# Substitutions in an antibody Fv against a bacterial glyoxalase-family protein

Target, a bacterial glyoxalase/bleomycin resistance protein/dioxygenase: MIRPIPEGYHSVTPMFMFKDCRKAIEFYKMAFGAQERYAMPGPDGNGVMHAEVQVGDSIIMMGDEFPQQNCKSAESIGGSPVSFYLYVENVDAAFRRAVEAGATVEMEVQEMFWGDRAGSLRDPFGYNWMLATHTREPSPEEIREGAKEAFSQMDKG

Starting Fv: VH: QVQLEQSGAEVKKPGSSVKVSCKASGPSIFDHAISWVRQAPGQGLEWMGRIVPVIEVANYAQKFQGRVTFTADKSTATSYMELRSLKSEDTAVYYCARHGDMDEYGAMDVWGLGTTVTVSS VL: DIVMTQSPLSLPVIPGEPASISCRSSQSLLSGEGKNFLDWYLQKPGQSPQLLIYLASKRASGVPDRFSGSGSGTDFTLTISRVEAEDVGVYYCLQGFDVTGRTFGGGTKLEIK

The site spans two helical stretches of the target, Lys23 to Met30 and Asp92 to Ala101, plus nearby loops and the strand residue Arg117. HC and LC mark the binder's heavy and light chains, each numbered sequentially; residues without a chain label are the target's.

All structures and outcomes here are computed, not measured. Each variant is compared with the reference, the best design up to that point.

## HC R50L/HC Y105R/LC G96Y

HC Arg50 hydrogen-bonds to the backbone of Val99 and Glu100. HC Tyr105 lies against Arg96, to which LC Gly96 makes a backbone hydrogen bond.

The variant is predicted to bind far worse. No reliable pose emerges, so the cause is unclear, though leucine cannot replace arginine's side-chain hydrogen bonds.

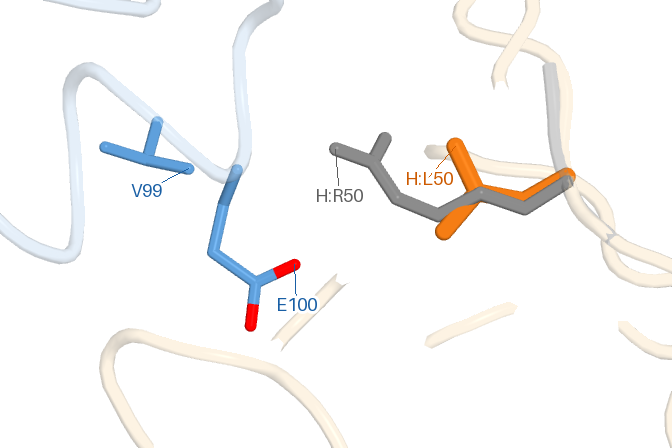
HC R50L near Val99 and Glu100, with the variant overlaid on the earlier pose (old side chain gray, new orange, target blue). The close-ups each come from a single predicted structure, whose polar contacts are dashed; the description keeps to bonds found in a majority of the models.

## HC Y105R/LC F37N

The rings of HC Tyr105 and LC Phe37 both rest against Arg96.

Computed binding goes down sharply. LC Asn37 hydrogen-bonds to Arg96, while HC Arg105 only grazes it. Trading aromatic packing for a small amide and a like charge probably suits this arginine poorly.

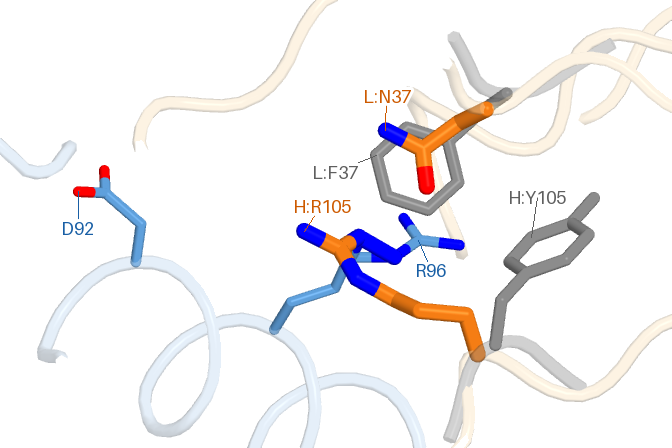
HC Y105R/LC F37N beside Asp92 and Arg96.

## HC M102F/LC E33D

HC Met102 contacts Met30, Glu100 and Ala101; LC Glu33 touches Ala93.

This pair outperforms in silico and becomes the reference. HC Phe102 keeps the same partners, while the shorter LC Asp33 hydrogen-bonds to Asn90 and meets Asp92. Either the ring's fit or the new polar contact could be responsible.

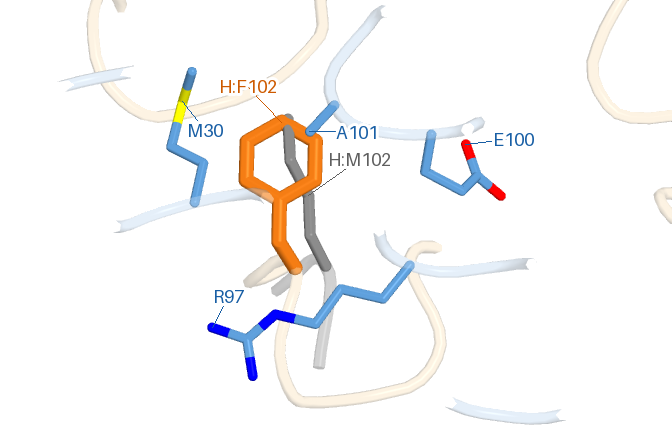
HC M102F with Met30, Arg97, Glu100 and Ala101.

## HC F102M/HC A107G

HC Phe102 sits against Met30, Glu100 and Ala101, whereas HC Ala107 has no lasting target contact.

Computed binding is essentially unchanged, and the reference stays. Methionine reaches the same residues, and HC Gly107 reaches none. LC Asp33 loses Asn90, while HC Tyr105 gains a hydrogen bond to the Ala93 backbone, perhaps compensating.

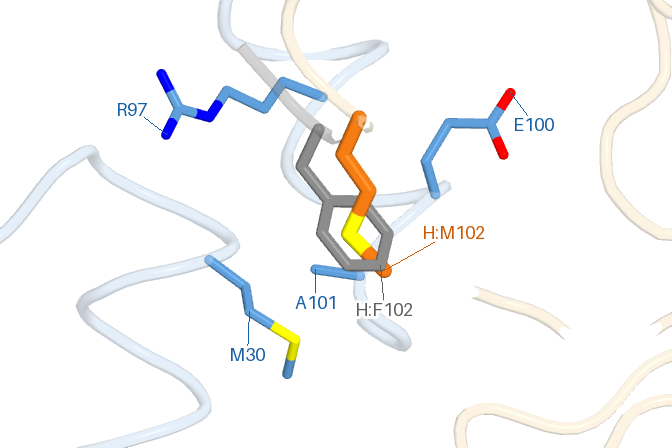
HC F102M among Met30, Arg97, Glu100 and Ala101.

## HC A33N/LC T100N

Neither HC Ala33 nor LC Thr100 contacts the target consistently.

The modelled interface improves, and both substitutions carry forward. HC Asn33 hydrogen-bonds to the backbone and side chain of Glu100, while LC Asn100 brushes Val99. An amide donor reaching Glu100 is the likelier explanation, though it is not tested alone.

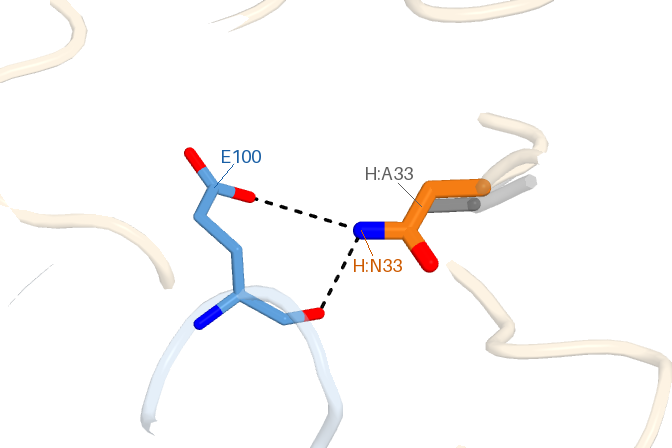
HC A33N next to Glu100.

## HC V52T/HC F102M/LC V99E

HC Val52 and HC Phe102 share Met30 and Ala101. LC Val99 nestles against Arg96, Val99 and Glu100.

The result is a large predicted loss, without a dependable pose. Methionine at HC 102 was tolerated earlier, so suspicion falls on the valine replacements: one puts a hydroxyl in a nonpolar patch, the other an acid near Glu100.

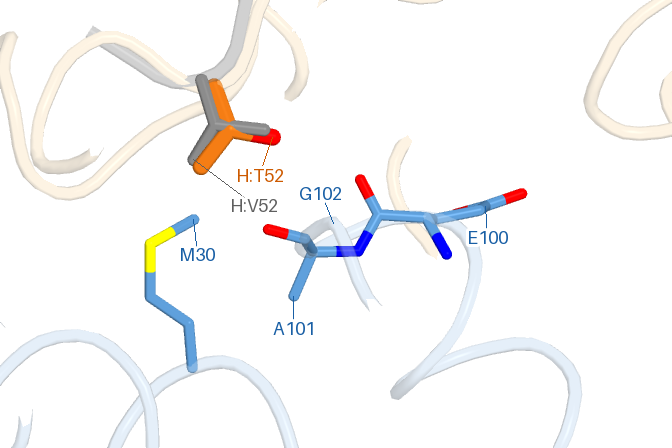
HC V52T with Met30, Glu100, Ala101 and Gly102.

## HC V54K/LC K58N/LC D98Q

HC Val54 touches Glu26 and Met30. LC Lys58 and LC Asp98 make no persistent contact.

The variant is predicted to bind better and takes over as the reference. HC Lys54 gives up Met30 but forms a salt bridge with Glu26, while the new LC residues stay off the target. Charge pairing plausibly helps, although indirect LC effects remain possible.

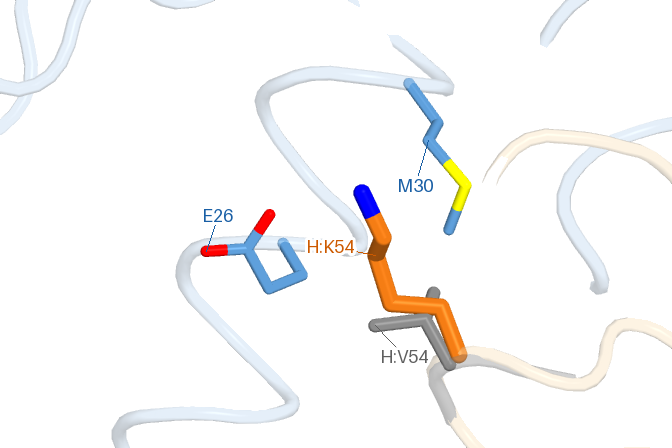
HC V54K beside Glu26 and Met30.

## HC R50I/HC F102V/LC R102N

These positions converge on Glu100: HC Arg50 bonds to its backbone, HC Phe102 leans on it, and LC Arg102 forms a salt bridge with it.

Computed binding goes down. HC Ile50 and LC Asn102 lose the target, HC Val102 scarcely reaches Glu100, and the salt bridge to Glu26 disappears. The shorter side chains apparently leave Glu100 poorly supported.

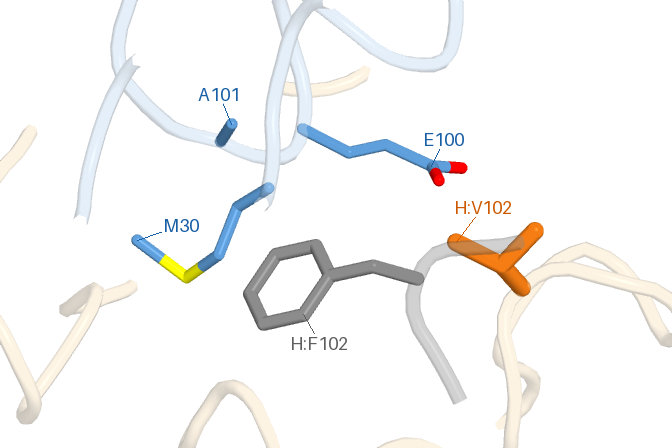
HC F102V near Met30, Glu100 and Ala101.

## HC K54Y/HC I55V

HC Lys54 pairs with Glu26, and HC Ile55 now covers Lys23, Phe27 and Met30.

This variant underperforms in silico. HC Tyr54 contacts Glu26 and Met30 but offers no positive charge. HC Val55 exchanges Met30 for Pro124, and HC Val52 also loses Met30. The missing salt bridge and altered packing may both contribute.

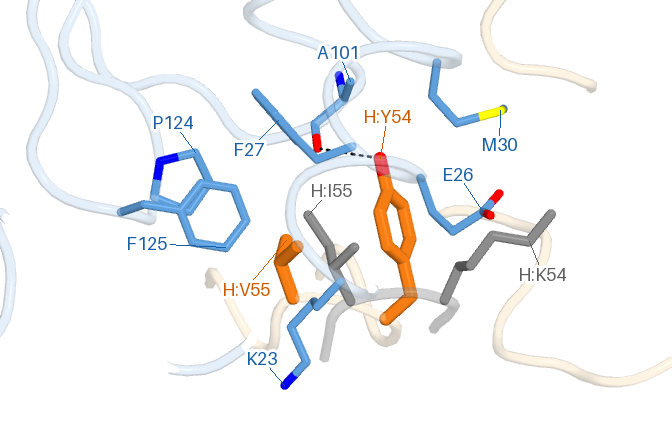
HC K54Y/HC I55V with Lys23, Glu26, Phe27, Met30 and neighbors.

## LC G32W/LC D33N

LC Gly32 skims Asp92 and Arg117, while LC Asp33 hydrogen-bonds to Asn90.

Predicted binding falls steeply, and the model finds no trustworthy pose. Tryptophan may crowd this edge or strain a loop suited to glycine, but there are no contacts to confirm that.

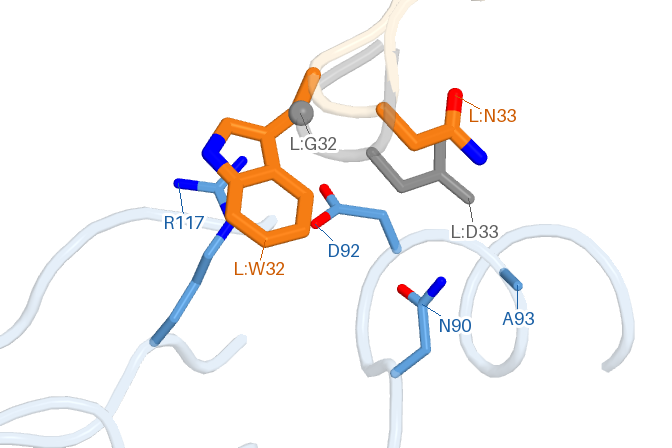
LC G32W/LC D33N near Asn90, Asp92, Ala93 and Arg117.

## LC G32R/LC V99D

LC Gly32 lies just within reach of Asp92 and Arg117; LC Val99 contacts Arg96, Val99 and Glu100.

The modelled interface deteriorates badly. LC Arg32 lands against Arg117 and LC Asp99 near Glu100, so repulsion is a likely cause at either position. HC Lys54 also loses its salt bridge.

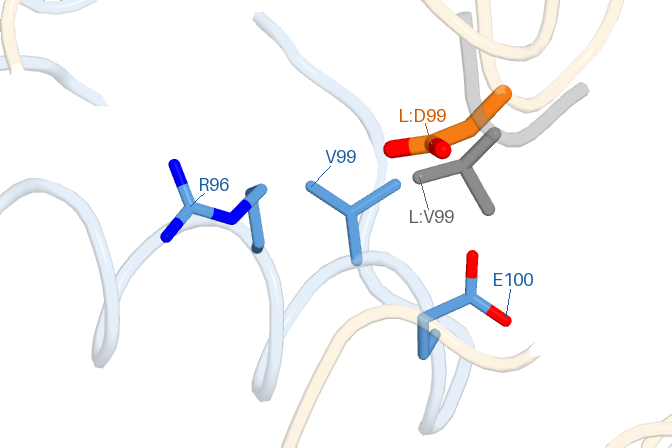
LC V99D beside Arg96, Val99 and Glu100.

## HC Y105W/LC G32L/LC G96R

HC Tyr105 and the LC Gly96 backbone engage Arg96, while LC Gly32 makes glancing contact with Asp92 and Arg117.

A large predicted loss follows. HC Trp105 has no stable contact, LC Leu32 meets Arg117, and LC Arg96 keeps the backbone hydrogen bond. LC Val99 loses the target's Arg96, suggesting that added bulk or charge disturbs the fit there.

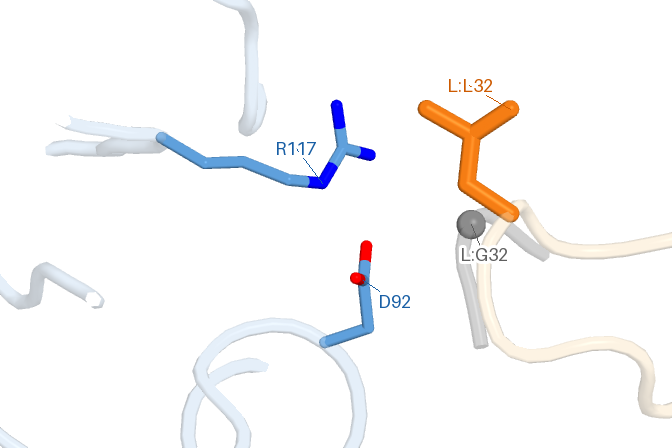
LC G32L with Asp92 and Arg117.

## HC F102M/LC D33H

HC Phe102 contacts Met30, Glu100 and Ala101, and LC Asp33 contacts Asn90 and Asp92.

Predicted binding holds about level, leaving the reference in place. HC Met102 has no consistent contact, and LC His33 settles against Asp92 and Ala93 without bonding to Asn90. The contacts do not explain why these losses cost so little.

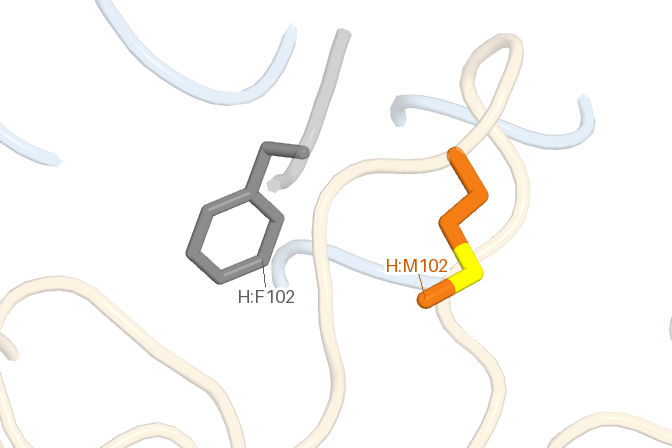
HC F102M with the old binder overlaid on the new pose, where no target residue is close enough to draw.

## HC I55Y/LC N100D

HC Ile55 rests on Lys23, Phe27 and Met30; LC Asn100 lightly touches Val99.

The pair underperforms heavily in silico. HC Tyr55 reaches Pro124 and Phe125 and hydrogen-bonds to the Phe27 backbone, but loses Met30. HC Arg50, HC Val52 and HC Lys54 each lose packing, suggesting that the ring displaces its loop. LC Asp100 still grazes Val99, and its charge may also matter.

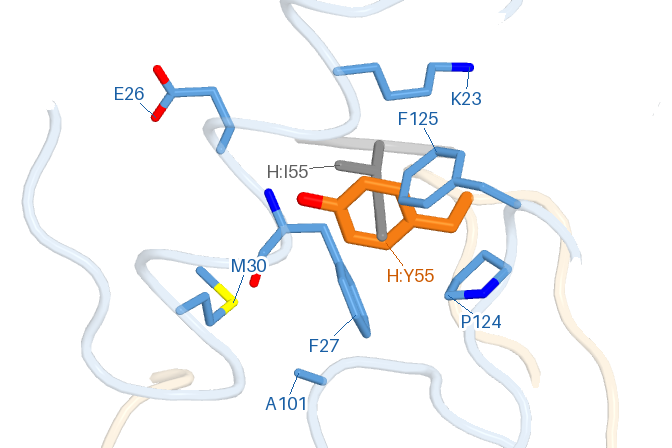
HC I55Y with Lys23, Phe27, Met30, Pro124, Phe125 and neighbors.

## HC I55L/HC D103L/LC G32T

HC Ile55 contacts Lys23, Phe27 and Met30. HC Asp103 is only marginally in touch with Arg97, as is LC Gly32 with Asp92 and Arg117.

The variant is predicted to bind worse. Yet HC Leu55 adds Glu26, HC Leu103 lies against Arg97, and LC Thr32 hydrogen-bonds to Asp92. LC Asp33 loses its Asn90 bond and Asp92 contact, but the contacts give no clear explanation.

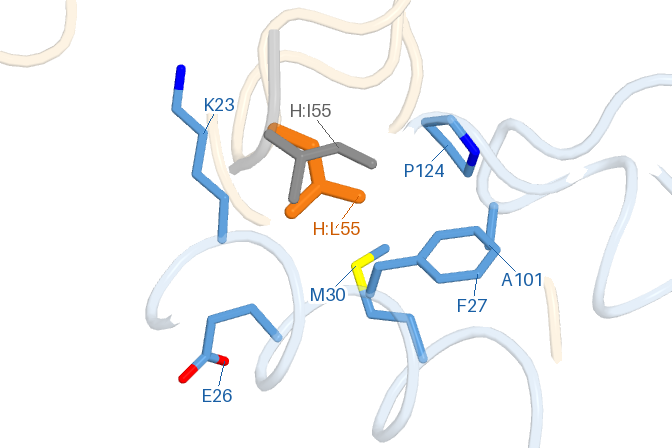
HC I55L with Lys23, Glu26, Phe27, Met30 and neighbors.

## HC D103E/HC Y105P

HC Asp103 hardly reaches Arg97, while HC Tyr105 lies along Arg96.

Computed binding barely moves, and the reference stands. The longer HC Glu103 forms a salt bridge with Arg97, while HC Pro105 leaves Arg96. The two effects may cancel.

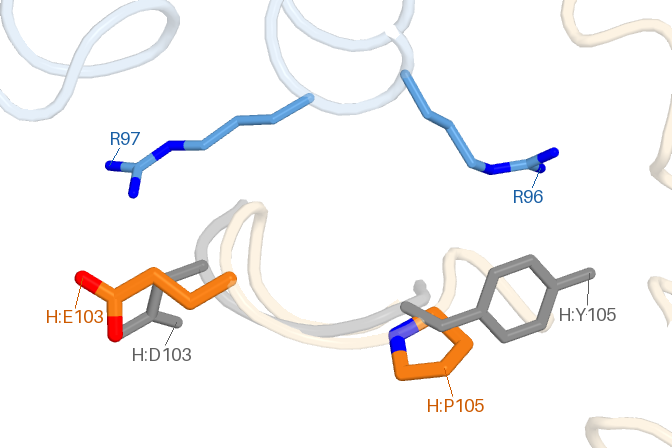
HC D103E/HC Y105P beside Arg96 and Arg97.

## What the target wants from a binder

The best design carries HC A33N/V54K/M102F and LC E33D/K58N/D98Q/T100N. It has a confidently modelled interface and is predicted to bind far better than the start.

Final sequence: VH: QVQLEQSGAEVKKPGSSVKVSCKASGPSIFDHNISWVRQAPGQGLEWMGRIVPKIEVANYAQKFQGRVTFTADKSTATSYMELRSLKSEDTAVYYCARHGDFDEYGAMDVWGLGTTVTVSS VL: DIVMTQSPLSLPVIPGEPASISCRSSQSLLSGDGKNFLDWYLQKPGQSPQLLIYLASNRASGVPDRFSGSGSGTDFTLTISRVEAEDVGVYYCLQGFQVNGRTFGGGTKLEIK

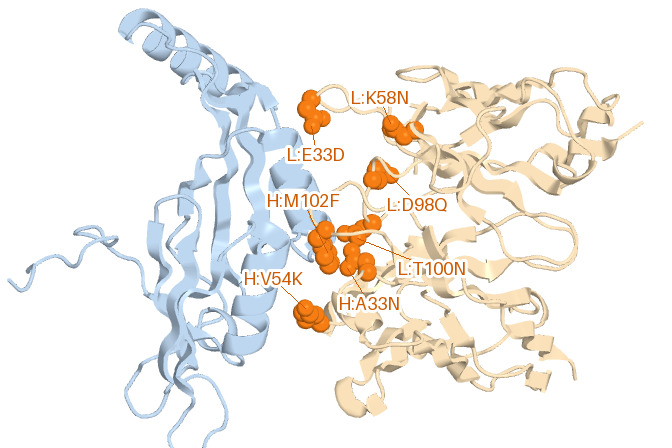
The final complex, target pale blue and binder pale orange, with side chains that differ from the start as orange spheres.

The predictions favor hydrogen-bond donors and positive charge around Glu100, supplied by HC Asn33, HC Arg50 and LC Arg102. On the other helix they favor opposite charges, with HC Lys54 facing Glu26 and HC Glu56 facing Lys23, although the latter is never varied.

The nonpolar surface around Phe27, Met30 and Ala101 appears to suit HC Val52, HC Ile55 and phenylalanine or methionine at HC 102. Arg96 is held by LC Phe37, LC Val99, the LC Gly96 backbone and HC Tyr105, whose loss is tolerated when HC Glu103 pairs with Arg97. LC 33 accommodates aspartate or histidine.

The predictions argue against acids at LC 99, arginine at HC 105, and replacing HC Arg50, HC Ile55 or the glycines at LC 32 and 96. Every variant combines substitutions, so these preferences are inferences, and extra contacts alone do not guarantee a predicted gain.